# Side chains at the interface of a XerD minibinder

Target, the tyrosine recombinase XerD from Hyphomicrobiales (possibly a single domain): MLAGIDRKTPAGSRDHAKFSLMFNTGARVQEVIDLRVRDVRLEPPHQVRFTGKGDKIRLCPIWPRTAQLLKELIQKQTNAKIR

Starting binder, 66 residues: SPPDTLFGGDDSPEMRELLSQVMRKTRKPYDAKVAATGASEEKQEELADKYAPKAVALFRKLAAKR

In silico complex, binder last:
């Protein structure tokens, strides 16, 4: 169906992971948009580093499902560059 | 390729506002469901799996109108 197909596209899987992270963490939109790959810890403990106002850093735990979605997103980016 | 940004894409003020709008609209039903069911952390995770596709669909619908 369209939703499943959309999630398999690069834009669809990216949007899905983005909203999943926001539901999980409650992070501000700006904090999520500014995230870099290096800010994500995919080995336990799964967490994301947010940089807030005044360059304050906080580590936010994330659910295993959120970590899986981010791992898949990052892997797709790496495979596209290699191939 | 993007300079290591996790999500990339359009980060204009218009897109940031759109993302905020979508989250405001979809977070209320999610929070209500969590409260009504007393959802454990694991159940909250499962519920988010249902609500994230709804947020994506709404975001795309609204983005197409702009």
């Amino acid at each position: 169906m369209l939703a499943g197909i959309d999630r398999k596209t690069p834009a669809g899987s990216r949007d899905h992971a983005k909203f999943s992270l926001m539901f999980n963490t409650g992070a501000r939109v700006q904090e999520v948009i500014d995230l870099r790959v290096r800010d994500v810890r995919l080995e336990p403990p799964h967490q994301v580093r947010f940089t807030g106002k005044g360059d304050k850093i906080r580590l936010c735990p994330i659910w295993p499902r959120t970590a899986q979605l981010l791992k898949e997103l990052i892997q797709k980016q790496t495979n596209a560059k290699i191939r | 390729s993007p300079p290591d940004t996790l999500f990339g894409g359009d980060d204009s003020p218009e897109m940031r506002e759109l993302l905020s709008q979508v989250m405001r609209k979809t977070r209320k039903p999610y929070d209500a469901k969590v409260a009504a069911t007393g959802a454990s952390e694991e159940k909250q995770e499962e519920l988010a799996d249902k609500y994230a596709p709804k947020a994506v669909a709404l975001f795309r619908k609204l983005a197409a109108k702009r």

The site was a largely helical surface of XerD. The binder's N-terminal loop lay against the target's Leu35 and Leu73, its first helix covered the target's Phe19, Met22 and Phe23, and its second helix ran from the target's Trp63 and Arg65 to Asp15. All structures and binding effects here were computed, and experiments might show otherwise. Each mutant was made from, and compared with, the best design so far, called the incumbent.

## The helices and the adjoining loop

Basically, V56P pushed predicted binding downward. In the second helix, the binder's Val56 had packed against the target's Asp15, His16 and Phe19. Proline kept Phe19 and reached Ile5 but left the other two, and the binder's Leu6 and Leu19 also shed contacts. Proline cannot donate a backbone hydrogen bond and may have distorted the helix.

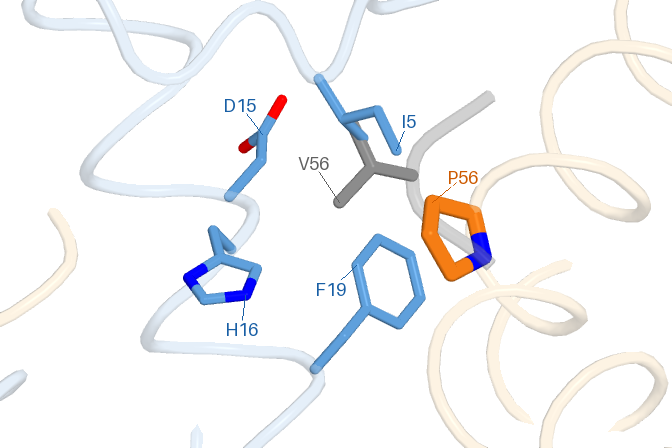
V56P beside the target's Ile5, Asp15, His16 and Phe19, with the old side chain gray, the new one orange and target residues blue. These views use one predicted model apiece and draw its polar contacts as dashes; some don't hold up in repeat predictions, and the text doesn't count them.

Modelled binding to the target under D11N was preserved. Aspartate and asparagine at this loop position both rested on the target's Ile33, suggesting that the contact did not need a negative charge. The incumbent stayed.

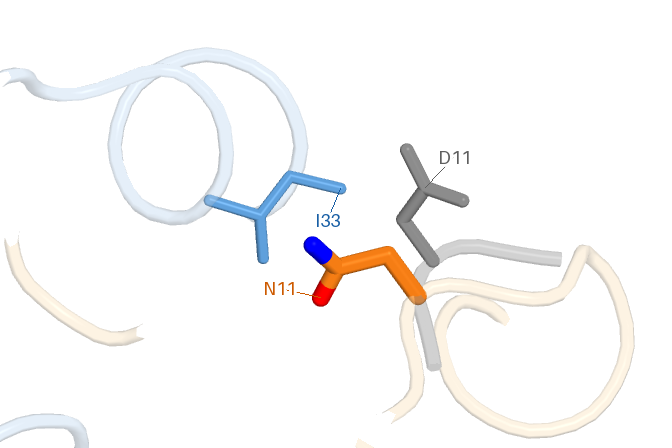
D11N beside the target's Ile33.

For L19T with Q44R, the model output was improved binding. In the first helix, the binder's smaller Thr19 kept the target's Phe19 and Val29, gave up packing on Lys18 and Ile33, and reached Met22. In the second, Arg44 lay on the target's Trp63 as glutamine had, and arginine's flat, charged tip generally suits an aromatic face. The binder's Thr26 also gained the target's Phe23. Neither edit could be credited alone, and both passed into the new incumbent.

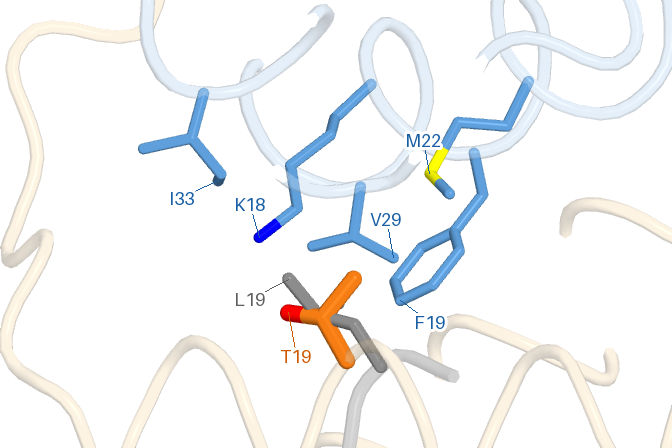
L19T among the target's Lys18, Phe19, Met22, Val29 and Ile33.

V56I was expected to weaken the complex. Isoleucine retained the target's Asp15 and His16 and added Phe19, but the binder's Ala52, Pro53 and Phe59 lost their packing on the target's Ser20, His16 and Asp15, respectively. The extra bulk may have propped the helix away. Since proline had also fared worse, valine seemed to suit both the helix and the space available.

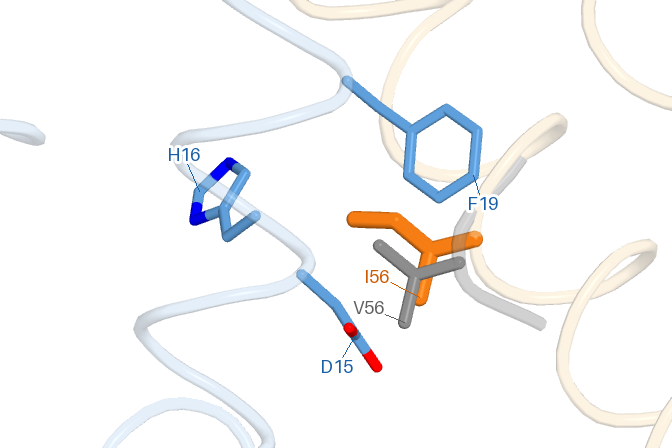
V56I against the target's Asp15, His16 and Phe19.

## The chain ends and the second helix

Seemingly, the R66Q mutant had a higher predicted affinity than the incumbent. Neither residue at the binder's C-terminus touched the target steadily. Elsewhere, the binder's Asp49 gained packing on the target's Arg65, and its Asp11 settled on Ile33, near the like-charged Asp34, while its Phe7 lost the target's Leu21. These scattered shifts offered no clear explanation. Gln66 was carried forward in the new incumbent.

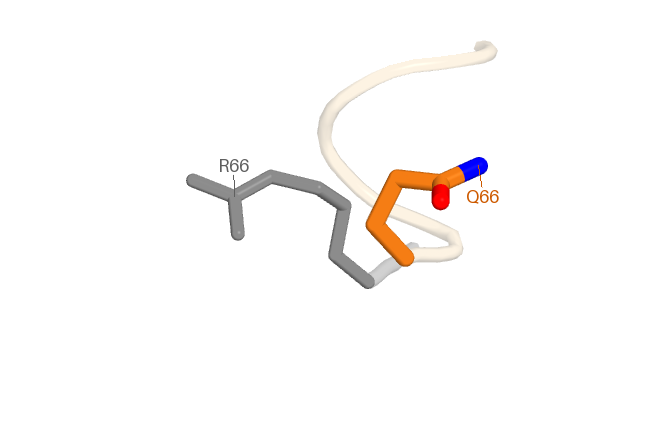
R66Q, with no target residue near enough to draw.

Together, D4N and S20R moved computed binding essentially nowhere. The binder's Asn4 lost aspartate's salt bridge to the target's Lys81 but kept the backbone hydrogen bond to Val37. In the first helix, Arg20 packed on the target's Val29, which serine had only grazed, while Arg27 lost packing on the target's Phe23. These changes may have cancelled, or each mattered little. Neither edit was kept.

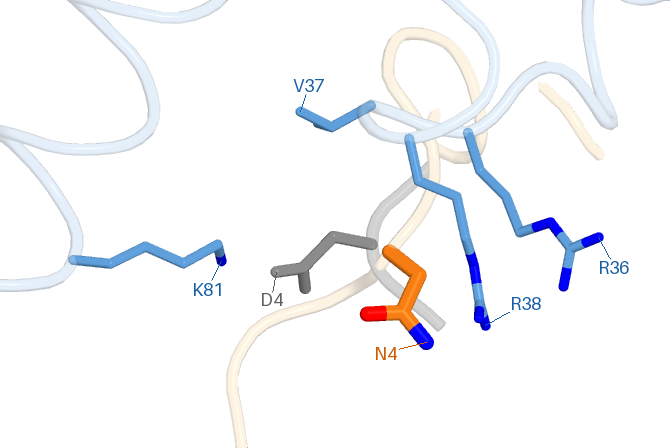
D4N near the target's Arg36, Val37, Arg38 and Lys81.

Under F59Y, predicted binding was maintained. The ring, late in the binder's second helix, still packed on the target's Asp15 and Phe19, and the new hydroxyl allowed a hydrogen bond to Lys18. Such a bond often merely replaces one with water, which could explain the lack of gain. Phenylalanine remained.

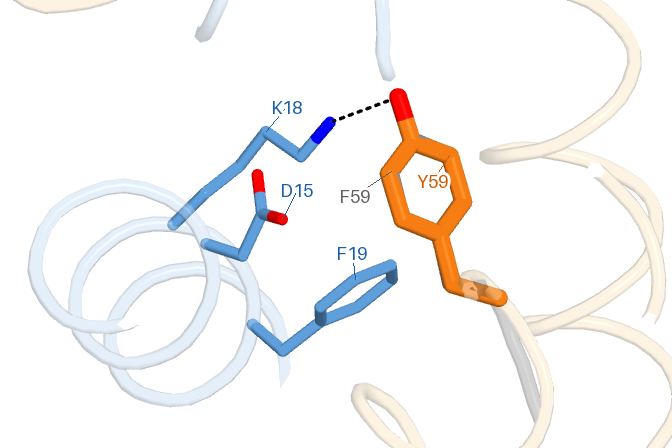
F59Y beside the target's Asp15, Lys18 and Phe19.

The model output for P53G was unaltered binding. Glycine scarcely reached the target's His16, on which proline had packed, but the binder's Ala52 and the backbone of Asp49 engaged it instead, perhaps compensating. The binder's Arg16 and Arg44 lost hydrogen bonds, and Asp49 lost packing on the target's Arg65, at no evident net cost. The edit was not adopted.

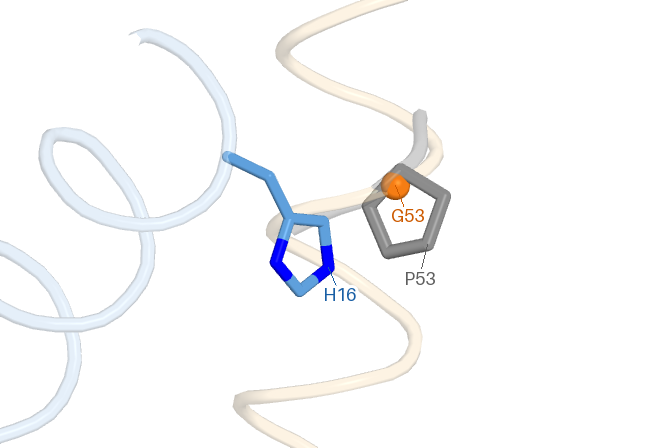
P53G next to the target's His16.

## The N-terminal loop and the surface around target Asp15

D11S with V22M was expected to weaken the complex greatly. The binder's Ser11 all but lost the target's Ile33, while Met22, in the first helix, packed on the target's Phe19 as valine had. The binder's Arg60 lost its salt bridge to the target's Asp15, and its Arg44 lost a hydrogen bond to the backbone of the target's Asn24. Serine may have been too short, given that asparagine had been tolerated, or methionine too long; the pair could not separate these possibilities.

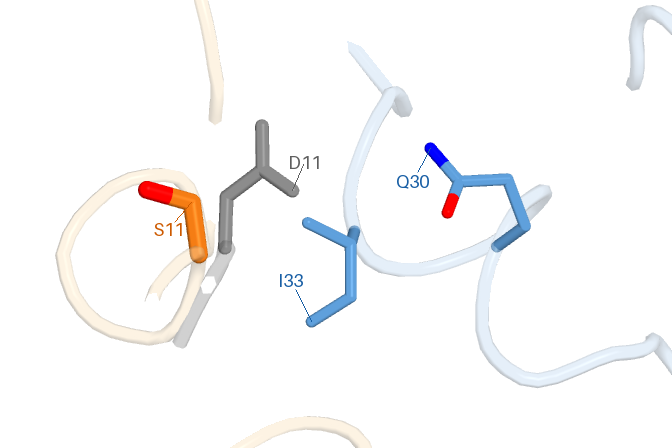
D11S near the target's Gln30 and Ile33.

The G9A mutant's predicted affinity appeared to match the incumbent's. Neither residue made lasting contact with the target, and the binder's loop apparently had room for a methyl group. Glycine stayed.

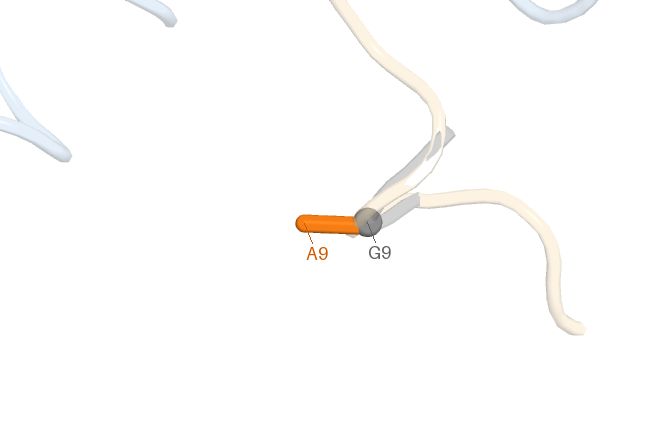
G9A, with no target residue within drawing range.

In effect, L6W with R60S left modelled binding where it was. The binder's Trp6 kept the backbone hydrogen bond to the target's Leu35 and spread onto Arg36, Val40, Leu42 and Leu70. It lost packing on Leu73 and traded a hydrogen bond with Gln77 for one with the backbone of Arg36. The salt bridges from binder positions 60 and 4 to the target's Asp15 and Lys81 both disappeared. Broader packing may have offset these losses, and neither edit was retained.

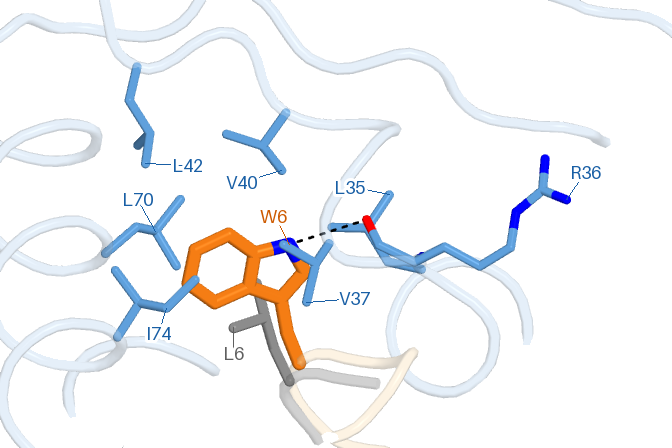
L6W among the target's Leu35, Arg36, Val37, Val40, Leu42, Leu70 and Ile74.

Computed binding under R60H was preserved. Near the end of the binder's second helix, histidine replaced the salt bridge to the target's Asp15 with a hydrogen bond and packed on Ile5. Taken with the serine mutant, this suggested that the ion pair was dispensable. The incumbent stood.

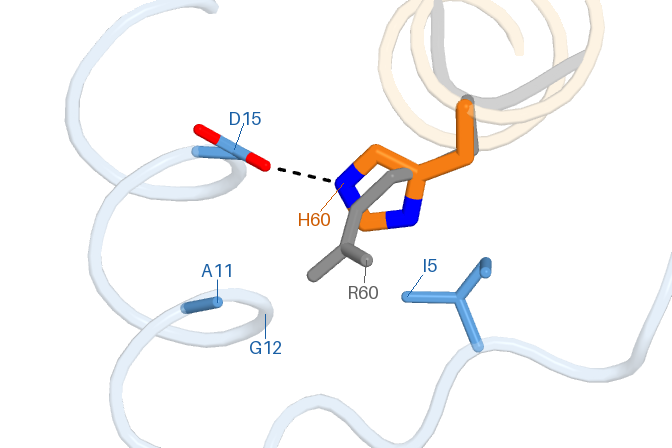
R60H near the target's Ile5, Ala11, Gly12 and Asp15.

## The hydrophobic patches and their charged borders

For M23R with A55P, the model output was severely impaired binding. The binder's Met23 had packed on the target's Phe19, Met22 and Phe23, whereas arginine only brushed Met22. The binder's Ala55 had touched both phenylalanines, and proline touched neither. Its Asp10 also lost a salt bridge to the target's Lys18. A charge is poorly suited to such a nonpolar patch, and proline can bend a helix, so either edit or both could have been responsible.

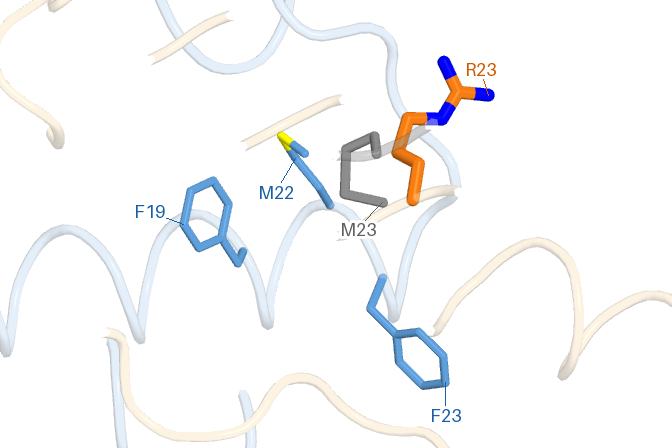
M23R at the target's Phe19, Met22 and Phe23.

L6Y was expected to leave the complex about as stable as before. The binder's Tyr6 held the backbone hydrogen bond to the target's Leu35 and gained Arg36, Val40 and Leu70, while losing Leu73, Ile74 and Gln77. As with tryptophan, a large ring seemed to exchange one set of contacts for another. Leucine stayed.

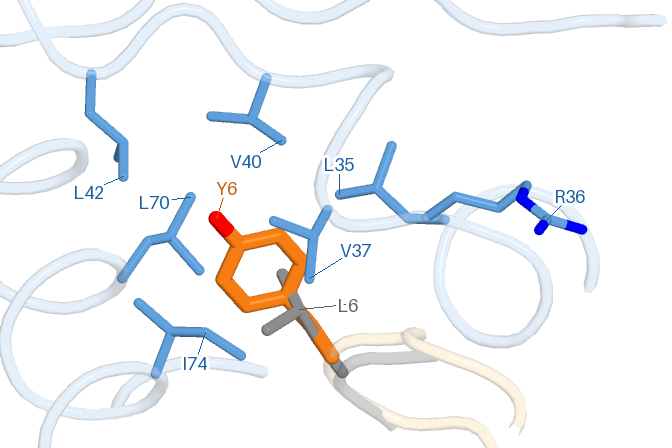
L6Y among the target's Leu35, Arg36, Val37, Val40, Leu42, Leu70 and Ile74.

With D4E and E45D, predicted affinity fell below the incumbent's. The binder's Glu4 preserved the bonds to the target's Val37 and Lys81. In the second helix, Asp45 still packed on the target's Trp63 and Arg65 but lost glutamate's salt bridge to Arg65, and the neighboring Arg44 lost its hydrogen bond to the target's Asn24. The shorter reach at position 45 was a plausible cause, though it was not tested alone.

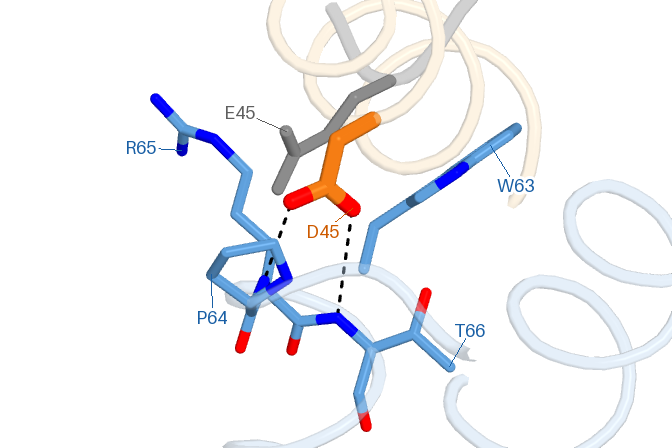
E45D beside the target's Trp63, Pro64, Arg65 and Thr66.

Overall, R27Q with F59Y shifted predicted binding neither way. The binder's Arg27, in the first helix, had hydrogen-bonded to the backbone of the target's Met22 and Phe23, which glutamine hardly reached. Tyr59 again bonded to the target's Lys18. Because F59Y alone had been neutral, the arginine's bonds probably contributed little. Neither edit was kept.

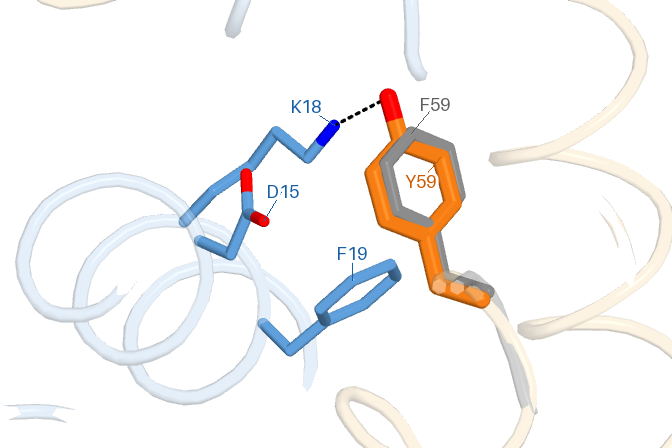
F59Y against the target's Asp15, Lys18 and Phe19.

## The whole interface

The best design carried L19T, Q44R and R66Q. It was predicted to bind better than the starting binder, through a confidently modelled interface.

Its sequence: SPPDTLFGGDDSPEMRELTSQVMRKTRKPYDAKVAATGASEEKREELADKYAPKAVALFRKLAAKQ

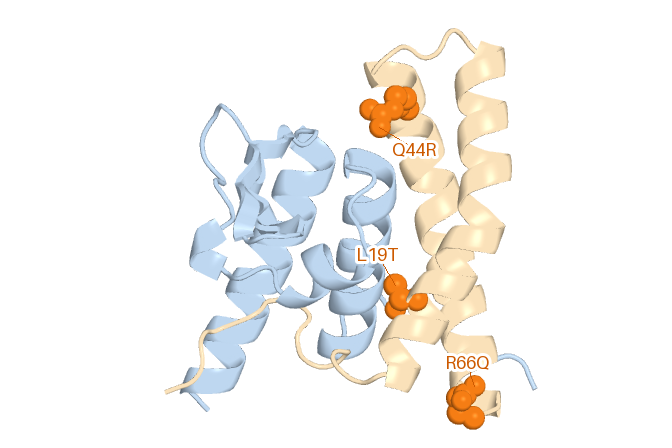
The final complex, with the target pale blue, the binder pale orange and the side chains that differ from the start as orange spheres.

The predictions favored nonpolar cover for the target's Phe19, Met22 and Phe23, supplied by the binder's Val22, Met23 and Ala55, with valine at position 56 beside them. They also favored Thr19 together with Arg44, the former hydrogen-bonding to the target's Lys18 and the latter lying on Trp63. Glutamine was preferred to arginine at position 66, for no clear structural reason.

In the binder's loop, position 6 accepted leucine or a large aromatic residue, always with a backbone bond to the target's Leu35. Phe7, never varied, added further packing, and position 11 accepted aspartate or asparagine against the target's Ile33. At the other end of the site, the binder's Glu45 had the length to pair with the target's Arg65. Polar contacts from binder positions 27, 59 and 60 appeared to matter little.

The predictions argued against proline or isoleucine at binder position 56, against D4E with E45D, and most strongly against D11S with V22M and M23R with A55P. They favored side chains sized to the available space, with the target's aromatic patch kept under nonpolar cover.